The target is an antibiotic biosynthesis monooxygenase from Novosphingobium sp., with this sequence: MAEKENWGLLGRMVAKPGKRDELIAALQESSRDVPGKLVYLIQLEQDDPDAFWINEVWADKASYDACLTMPQVGRGMEAIQSLVAGMEHRTETVPLGDFD

The site is a largely hydrophobic surface where helices meet strands, bordered by polar and charged residues. The binder is a 118-residue nanobody, numbered sequentially rather than by an antibody scheme, and it starts as: QVKLEESGGGLVQAGGSLRLSCAASGSTDNILKIGWFRQAPGKEREFVADIFVFFGYPYYADSVKGRFTIYRDNYKNTVYLQMNSLKPEDTAVYYCNALDFRDDTEYWGQGTQVTVSS

Here is the predicted structure of the unmutated complex.
Amino acid sequence: MAEKENWGLLGRMVAKPGKRDELIAALQESSRDVPGKLVYLIQLEQDDPDAFWINEVWADKASYDACLTMPQVGRGMEAIQSLVAGMEHRTETVPLGDFD
Amino acid sequence: QVKLEESGGGLVQAGGSLRLSCAASGSTDNILKIGWFRQAPGKEREFVADIFVFFGYPYYADSVKGRFTIYRDNYKNTVYLQMNSLKPEDTAVYYCNALDFRDDTEYWGQGTQVTVSS
Repeated sequence: MAEKENWGLLGRMVAKPGKRDELIAALQESSRDVPGKLVYLIQLEQDDPDAFWINEVWADKASYDACLTMPQVGRGMEAIQSLVAGMEHRTETVPLGDFD
Repeated sequence: QVKLEESGGGLVQAGGSLRLSCAASGSTDNILKIGWFRQAPGKEREFVADIFVFFGYPYYADSVKGRFTIYRDNYKNTVYLQMNSLKPEDTAVYYCNALDFRDDTEYWGQGTQVTVSS
């Protein structure tokens, strides 16, 4: 009965021209092996070579908040500052389904 | 253009607490970070804390780690700085600052005075 506490974050990111691969790599590295991360899905837009969507699922909001204290996450956030040209449609979600 | 409006400053005794607010309005779609700098008389403006708006990731100057907490409002472009265990050295004008990620433009608020008496 307590398993319905999963927390999600969805949004659209736009990289500076030519920087999409680098931005994605920084995001993936910062989230590698982070406790409580269940899904980290990146979906590239077909019509905009600089845009992609991030869809994250976490064990709970507390797990997400805890990751924000990890040095590797901080380094990732610093690395992406010069690569980002847009961050849109930020939506916190309640994910449904079975997550490993 | 982005407008930043600070509030919450005041006079407090050492060991006390204050919460600063920064409300961002206008063309806020391109704001990467919102945070705080402070300037004491005769000193250079120094970084205090900021938050990466999309992810909610906070950064702190070493001098305030463990005492100050920065966080955002989920429904408004408002960022708060909770200042606990205040010291006389924290006395300064605190300025809200926002960084636009498209052209690296910085926006500044008017400042709010924080005075910590011993």

CDR2 supplies most of the starting interface. Its Phe52, Phe55 and Tyr57 gather around target Met77, while Phe54 lies against the strands. All structures and binding effects described here come from computational prediction, not from laboratory measurement.

Round 1 pairs Y57H with Y59A, and the predicted effect on binding is essentially nothing. His57 keeps most of the tyrosine's packing, and its hydrogen bond goes to the backbone of target Leu68 instead of Gly74. Tyr59 only grazes target Glu78, so alanine apparently gives up little. The starting design remains the incumbent.

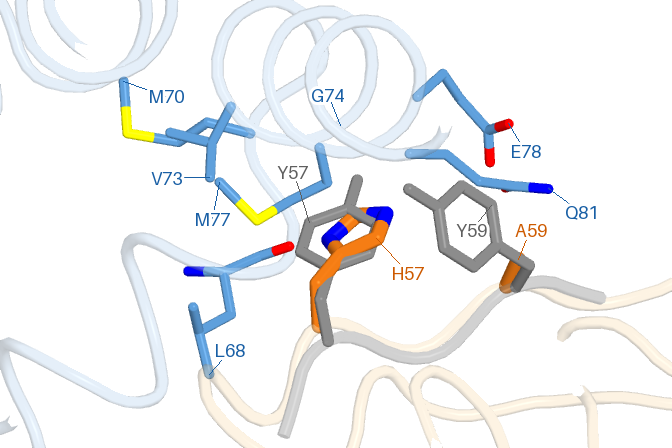
Y57H and Y59A near target Leu68, Gly74 and Glu78, with old side chains gray, new ones orange and target residues blue. Here and below, any dashes link polar atoms that lie close in one sampled model; only those that persist from model to model count as bonds in the text.

With D29N and Y57K in round 2, the binder is predicted to hold the target less firmly. No reliable pose emerges. Lysine may be a poor replacement for a ring lying on target Leu68, Val73 and Met77, though the CDR1 substitution could also contribute.

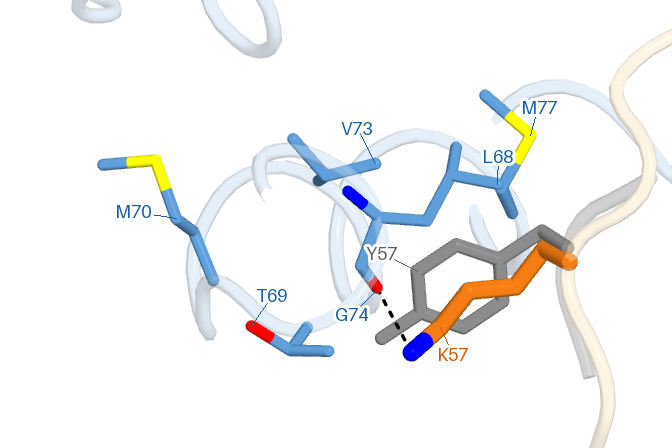
Y57K beside target Leu68, Val73 and Met77.

Round 3 tries G56H and P58Y, which sharply lower predicted affinity. Both original residues merely brush target Leu68, and the variant cannot be placed with confidence, so contacts offer no explanation. Glycine and proline may instead help shape CDR2.

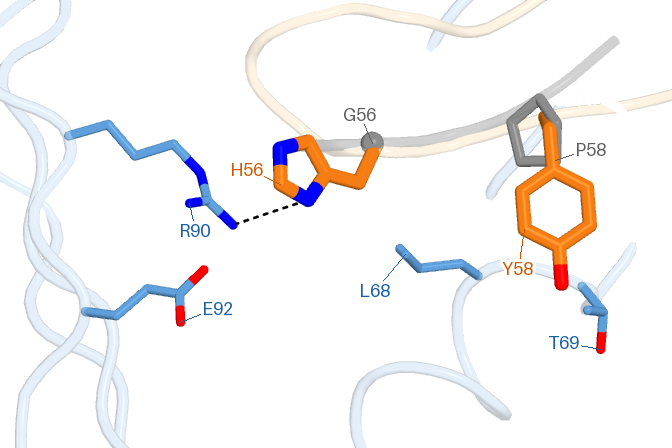
G56H and P58Y near target Leu68, Arg90 and Glu92.

What F52Y and F55S do to modelled binding in round 4 is very little. Ser55 gives up packing on target Met13, Leu27, Met77 and Ile80 but keeps the backbone hydrogen bond to Tyr64. New hydrogen bonds, including one from Tyr52 to target Gln81, may compensate. Neither substitution is kept.

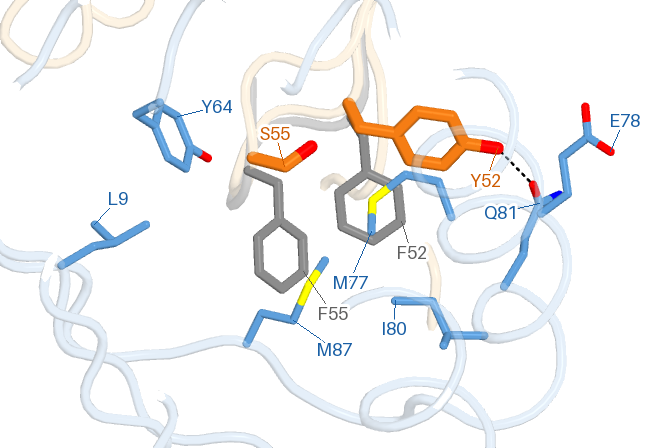
F52Y and F55S among target Tyr64, Met77 and Gln81.

With Y57D and F101P in round 5, the expected hold weakens. The pose is uncertain, but the pair removes rings from two patches, around target Val73 and along Ala85 to Met87. Aspartate plausibly suits the first poorly, and proline may constrain CDR3.

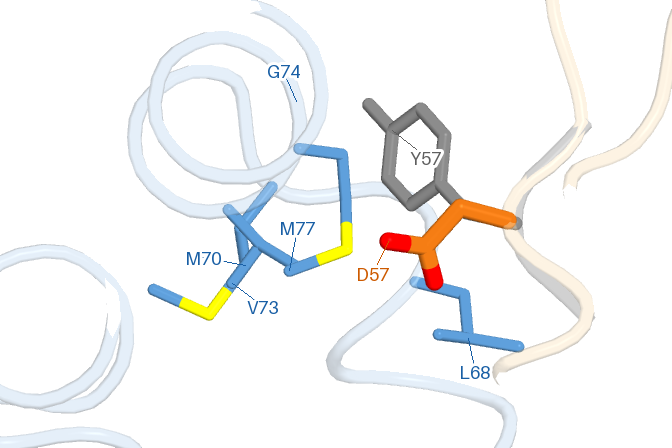
Y57D, with the variant laid onto the earlier design's pose, near target Leu68, Val73 and Met77.

Round 6 brings F52L and F54P, and computed affinity falls steeply. There is no trustworthy pose to inspect. In the incumbent, Phe54 covers target Leu9, Gly11 and Met87, and its backbone hydrogen bonds to Arg90. Proline could disturb both roles, while Leu52 removes another ring.

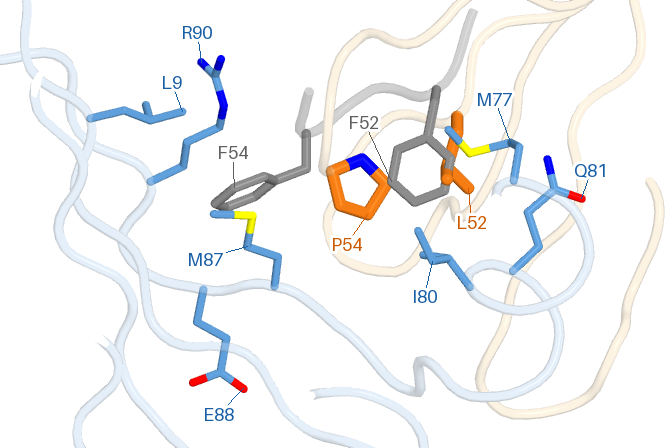
F52L and F54P near target Met77, Met87 and Arg90.

The predicted effect of F55G and R102S in round 7 is a large reduction in binding. The variant has no dependable placement, and the original Arg102 scarcely reaches the target. Since serine is tolerated at binder position 55 alongside Tyr52, ring loss may be only part of the cause, with glycine perhaps loosening the loop.

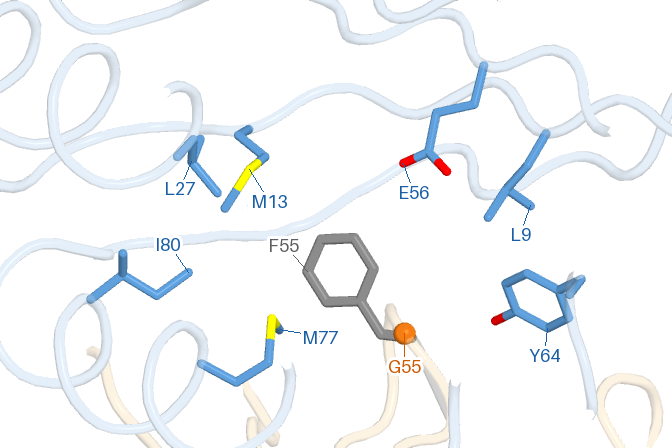
F55G among target Met13, Leu27, Tyr64 and Ile80.

With F54E and F101W in round 8, the modelled binder holds about as firmly as the incumbent. Glu54 retains the backbone hydrogen bond to target Arg90 and adds a bond to that residue's backbone, while Trp101 reaches target Val14 and Glu88. The pose shifts, and binder Phe55 leaves target Leu27 and Met77. Gains and losses seem to cancel, and the starting design stays.

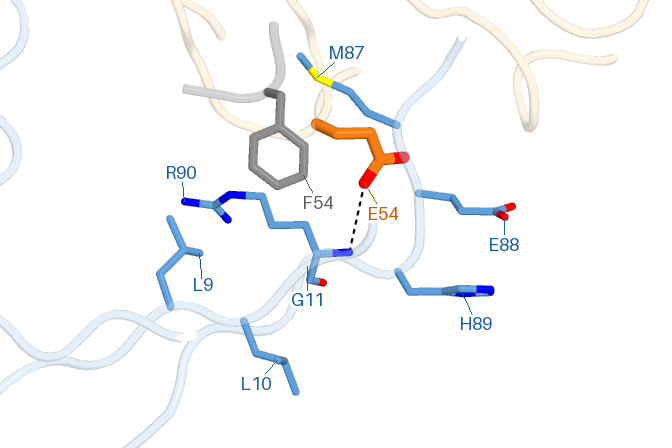
F54E beside target Met87, Glu88 and Arg90.

Round 9 introduces F54W and F101M, which greatly raise predicted affinity. Trp54 keeps the backbone bond to target Arg90 and trades Leu9 for Met13 and Glu88. Met101 preserves the packing along target Ala85 to Met87, adds Val84, and makes a backbone hydrogen bond to Lys16. The broader indole may cover the strands better, and flexible methionine may let CDR3 settle closer, but their contributions cannot be separated. This variant becomes the incumbent.

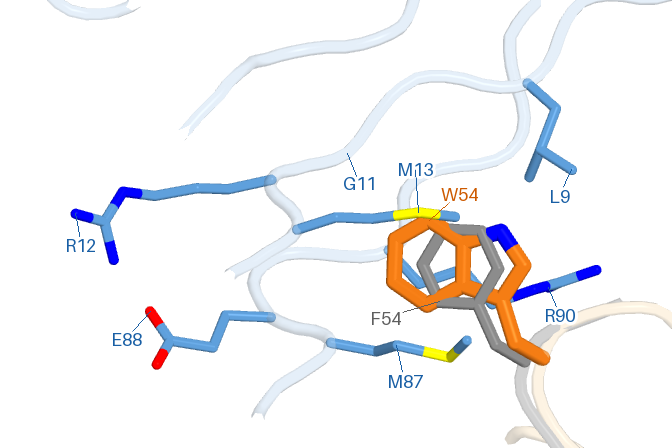
F54W against target Gly11, Met13, Glu88 and Arg90.

What G56R and M101F do in round 10 is reduce computed binding severely. Restoring Phe101 forfeits the contacts with target Lys16 and Val84. Arg56 forms a salt bridge with target Glu92 but sits near the like charges of Lys61 and Arg90. Either substitution could be responsible, so this reversal does not isolate the value of methionine.

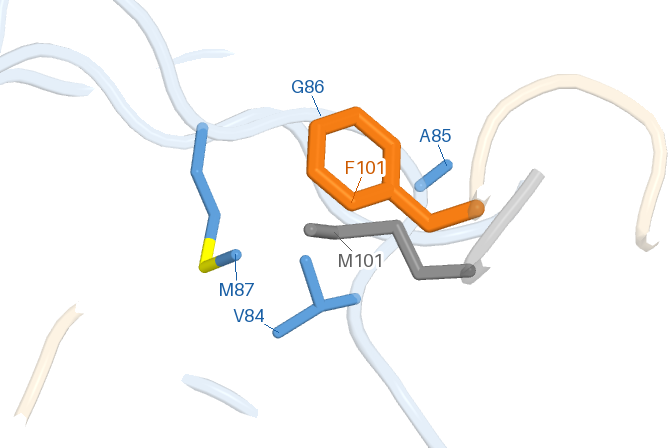
M101F beside target Val84, Ala85, Gly86 and Met87.

With Y59R and R102E in round 11, the binder is predicted to hold the target more firmly. Position 59 exchanges the incumbent's hydrogen bond to the backbone of target Gly74 for a salt bridge with Glu78. Glu102 remains peripheral, but binder Asp104 now pairs with target Lys16, perhaps helped by the removal of a nearby positive charge. Both substitutions join the incumbent.

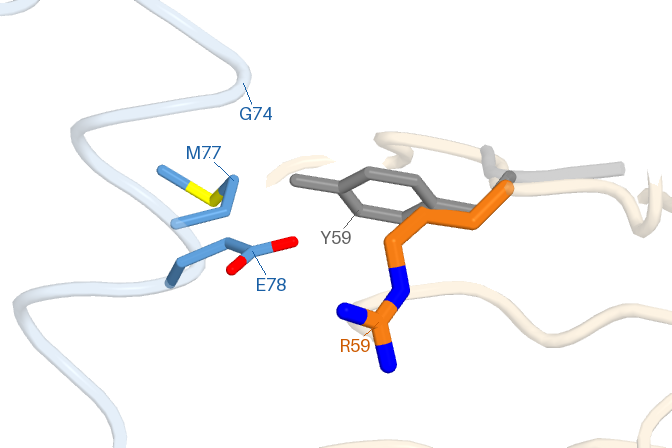
Y59R near target Gly74, Met77 and Glu78.

Round 12 tests W54E and L99Y, which lower expected affinity. Glu54 keeps the backbone bond to target Arg90 but packs only against Met87, and neighbouring Phe55 loses target Met13 and Leu27. Tyr99 touches target Gln81 just as leucine does. Glutamate is tolerated in round 8, but here it replaces tryptophan, which probably has more to lose.

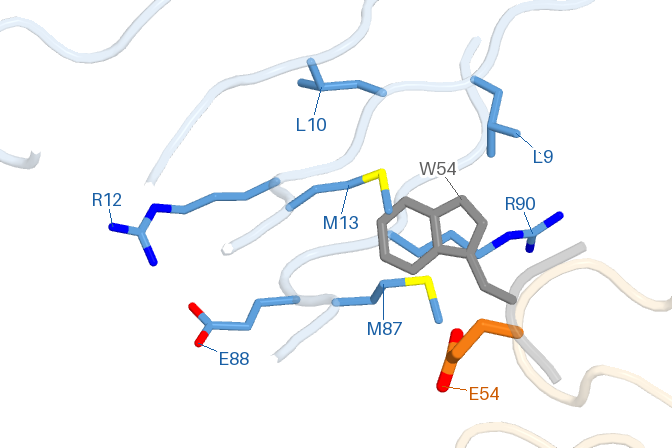
W54E near target Met13, Met87 and Arg90.

The effect of L32W and D104W in round 13 is to reduce predicted binding. Trp32 extends onto target Ile80 and Met87, and Trp104 rests on target Gln81 and Val84. However, target Lys16 loses both its salt bridge and its hydrogen bond, and binder Lys33 and Leu99 leave Gln81. The added bulk apparently does not repay those losses.

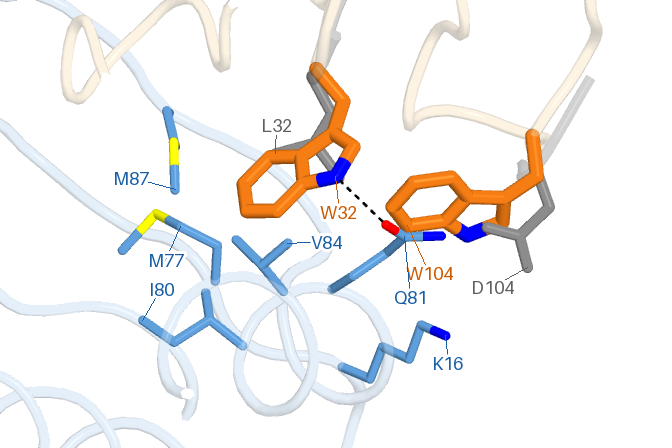
L32W and D104W around target Lys16, Gln81 and Val84.

With F55N and L99G in round 14, the modelled grip is weaker. Asn55 touches target Leu68 and Met77 but lacks the ring's other packing and, unlike the earlier serine, the backbone bond to Tyr64. Gly99 no longer reaches target Gln81. Losses at either position could matter.

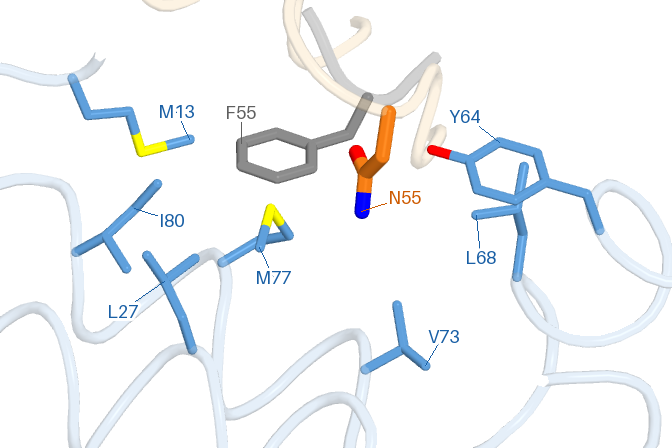
F55N among target Tyr64, Leu68 and Met77.

Round 15 combines L32M and G56L, and predicted affinity drops. Met32 adds target Met87 to its contacts with Gln81 and Val84, and Leu56 reaches target Arg90, yet binder Met101 loses its hydrogen bond to Lys16. That loss, or strain from replacing glycine, may outweigh the extra packing.

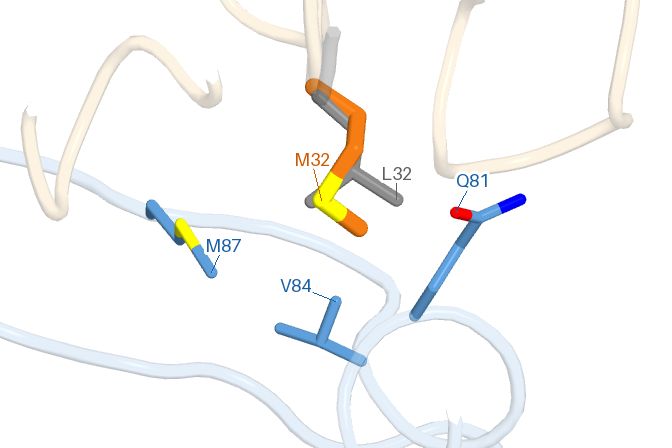
L32M beside target Gln81, Val84 and Met87.

What W54R and L99W do in round 16 is greatly reduce computed binding. Arg54 retains only target Met87 and loses the backbone bond to Arg90, whose like charge may repel it. Binder Phe55 and Tyr57 also shed contacts, while Trp99 finds no partner beyond target Gln81.

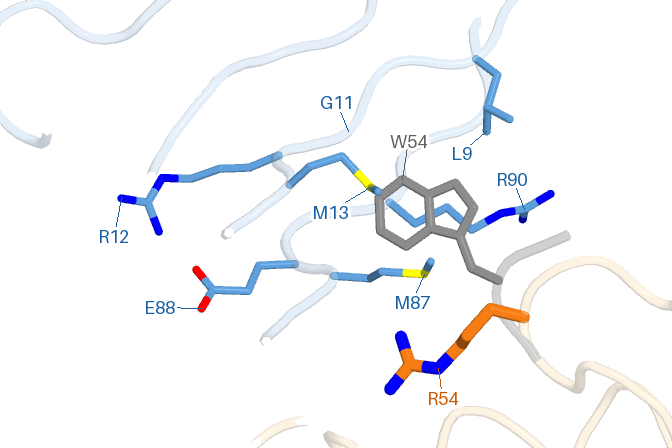
W54R near target Met13, Met87 and Arg90.

The best design overall carries F54W, Y59R, F101M and R102E. It has a confidently modelled interface and is predicted to bind far better than the start. Its sequence is: QVKLEESGGGLVQAGGSLRLSCAASGSTDNILKIGWFRQAPGKEREFVADIFVWFGYPRYADSVKGRFTIYRDNYKNTVYLQMNSLKPEDTAVYYCNALDMEDDTEYWGQGTQVTVSS

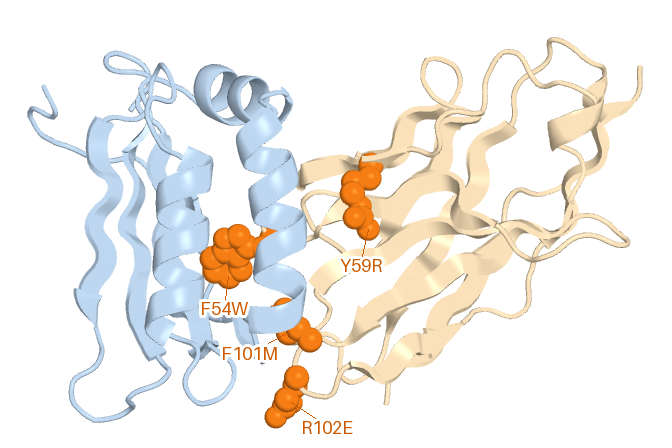
The whole final complex, with the target pale blue, the binder pale orange and side chains that differ from the start as orange spheres.

The predictions favor an aromatic CDR2 over the hydrophobic centre of this site. Binder Trp54 spans target Gly11, Met13 and Met87, while Phe52, Phe55 and Tyr57 surround target Met77. Backbone hydrogen bonds from positions 54 and 55 to target Arg90 and Tyr64 appear worth preserving. There is some latitude, since His57, and Tyr52 with Ser55, occur in variants that match the start.

At the edges, they favor flexible Met101 along target Val84 to Met87, leucine at binder position 32, and complementary charges: Arg59 for target Glu78, and Asp104, with Glu102 nearby, for target Lys16. Because substitutions come in pairs, these individual preferences remain inferences. The predictions argue against replacing binder Gly56, putting a charge at 57, placing proline or arginine at 54, or adding bulk at the expense of the bonds to target Lys16.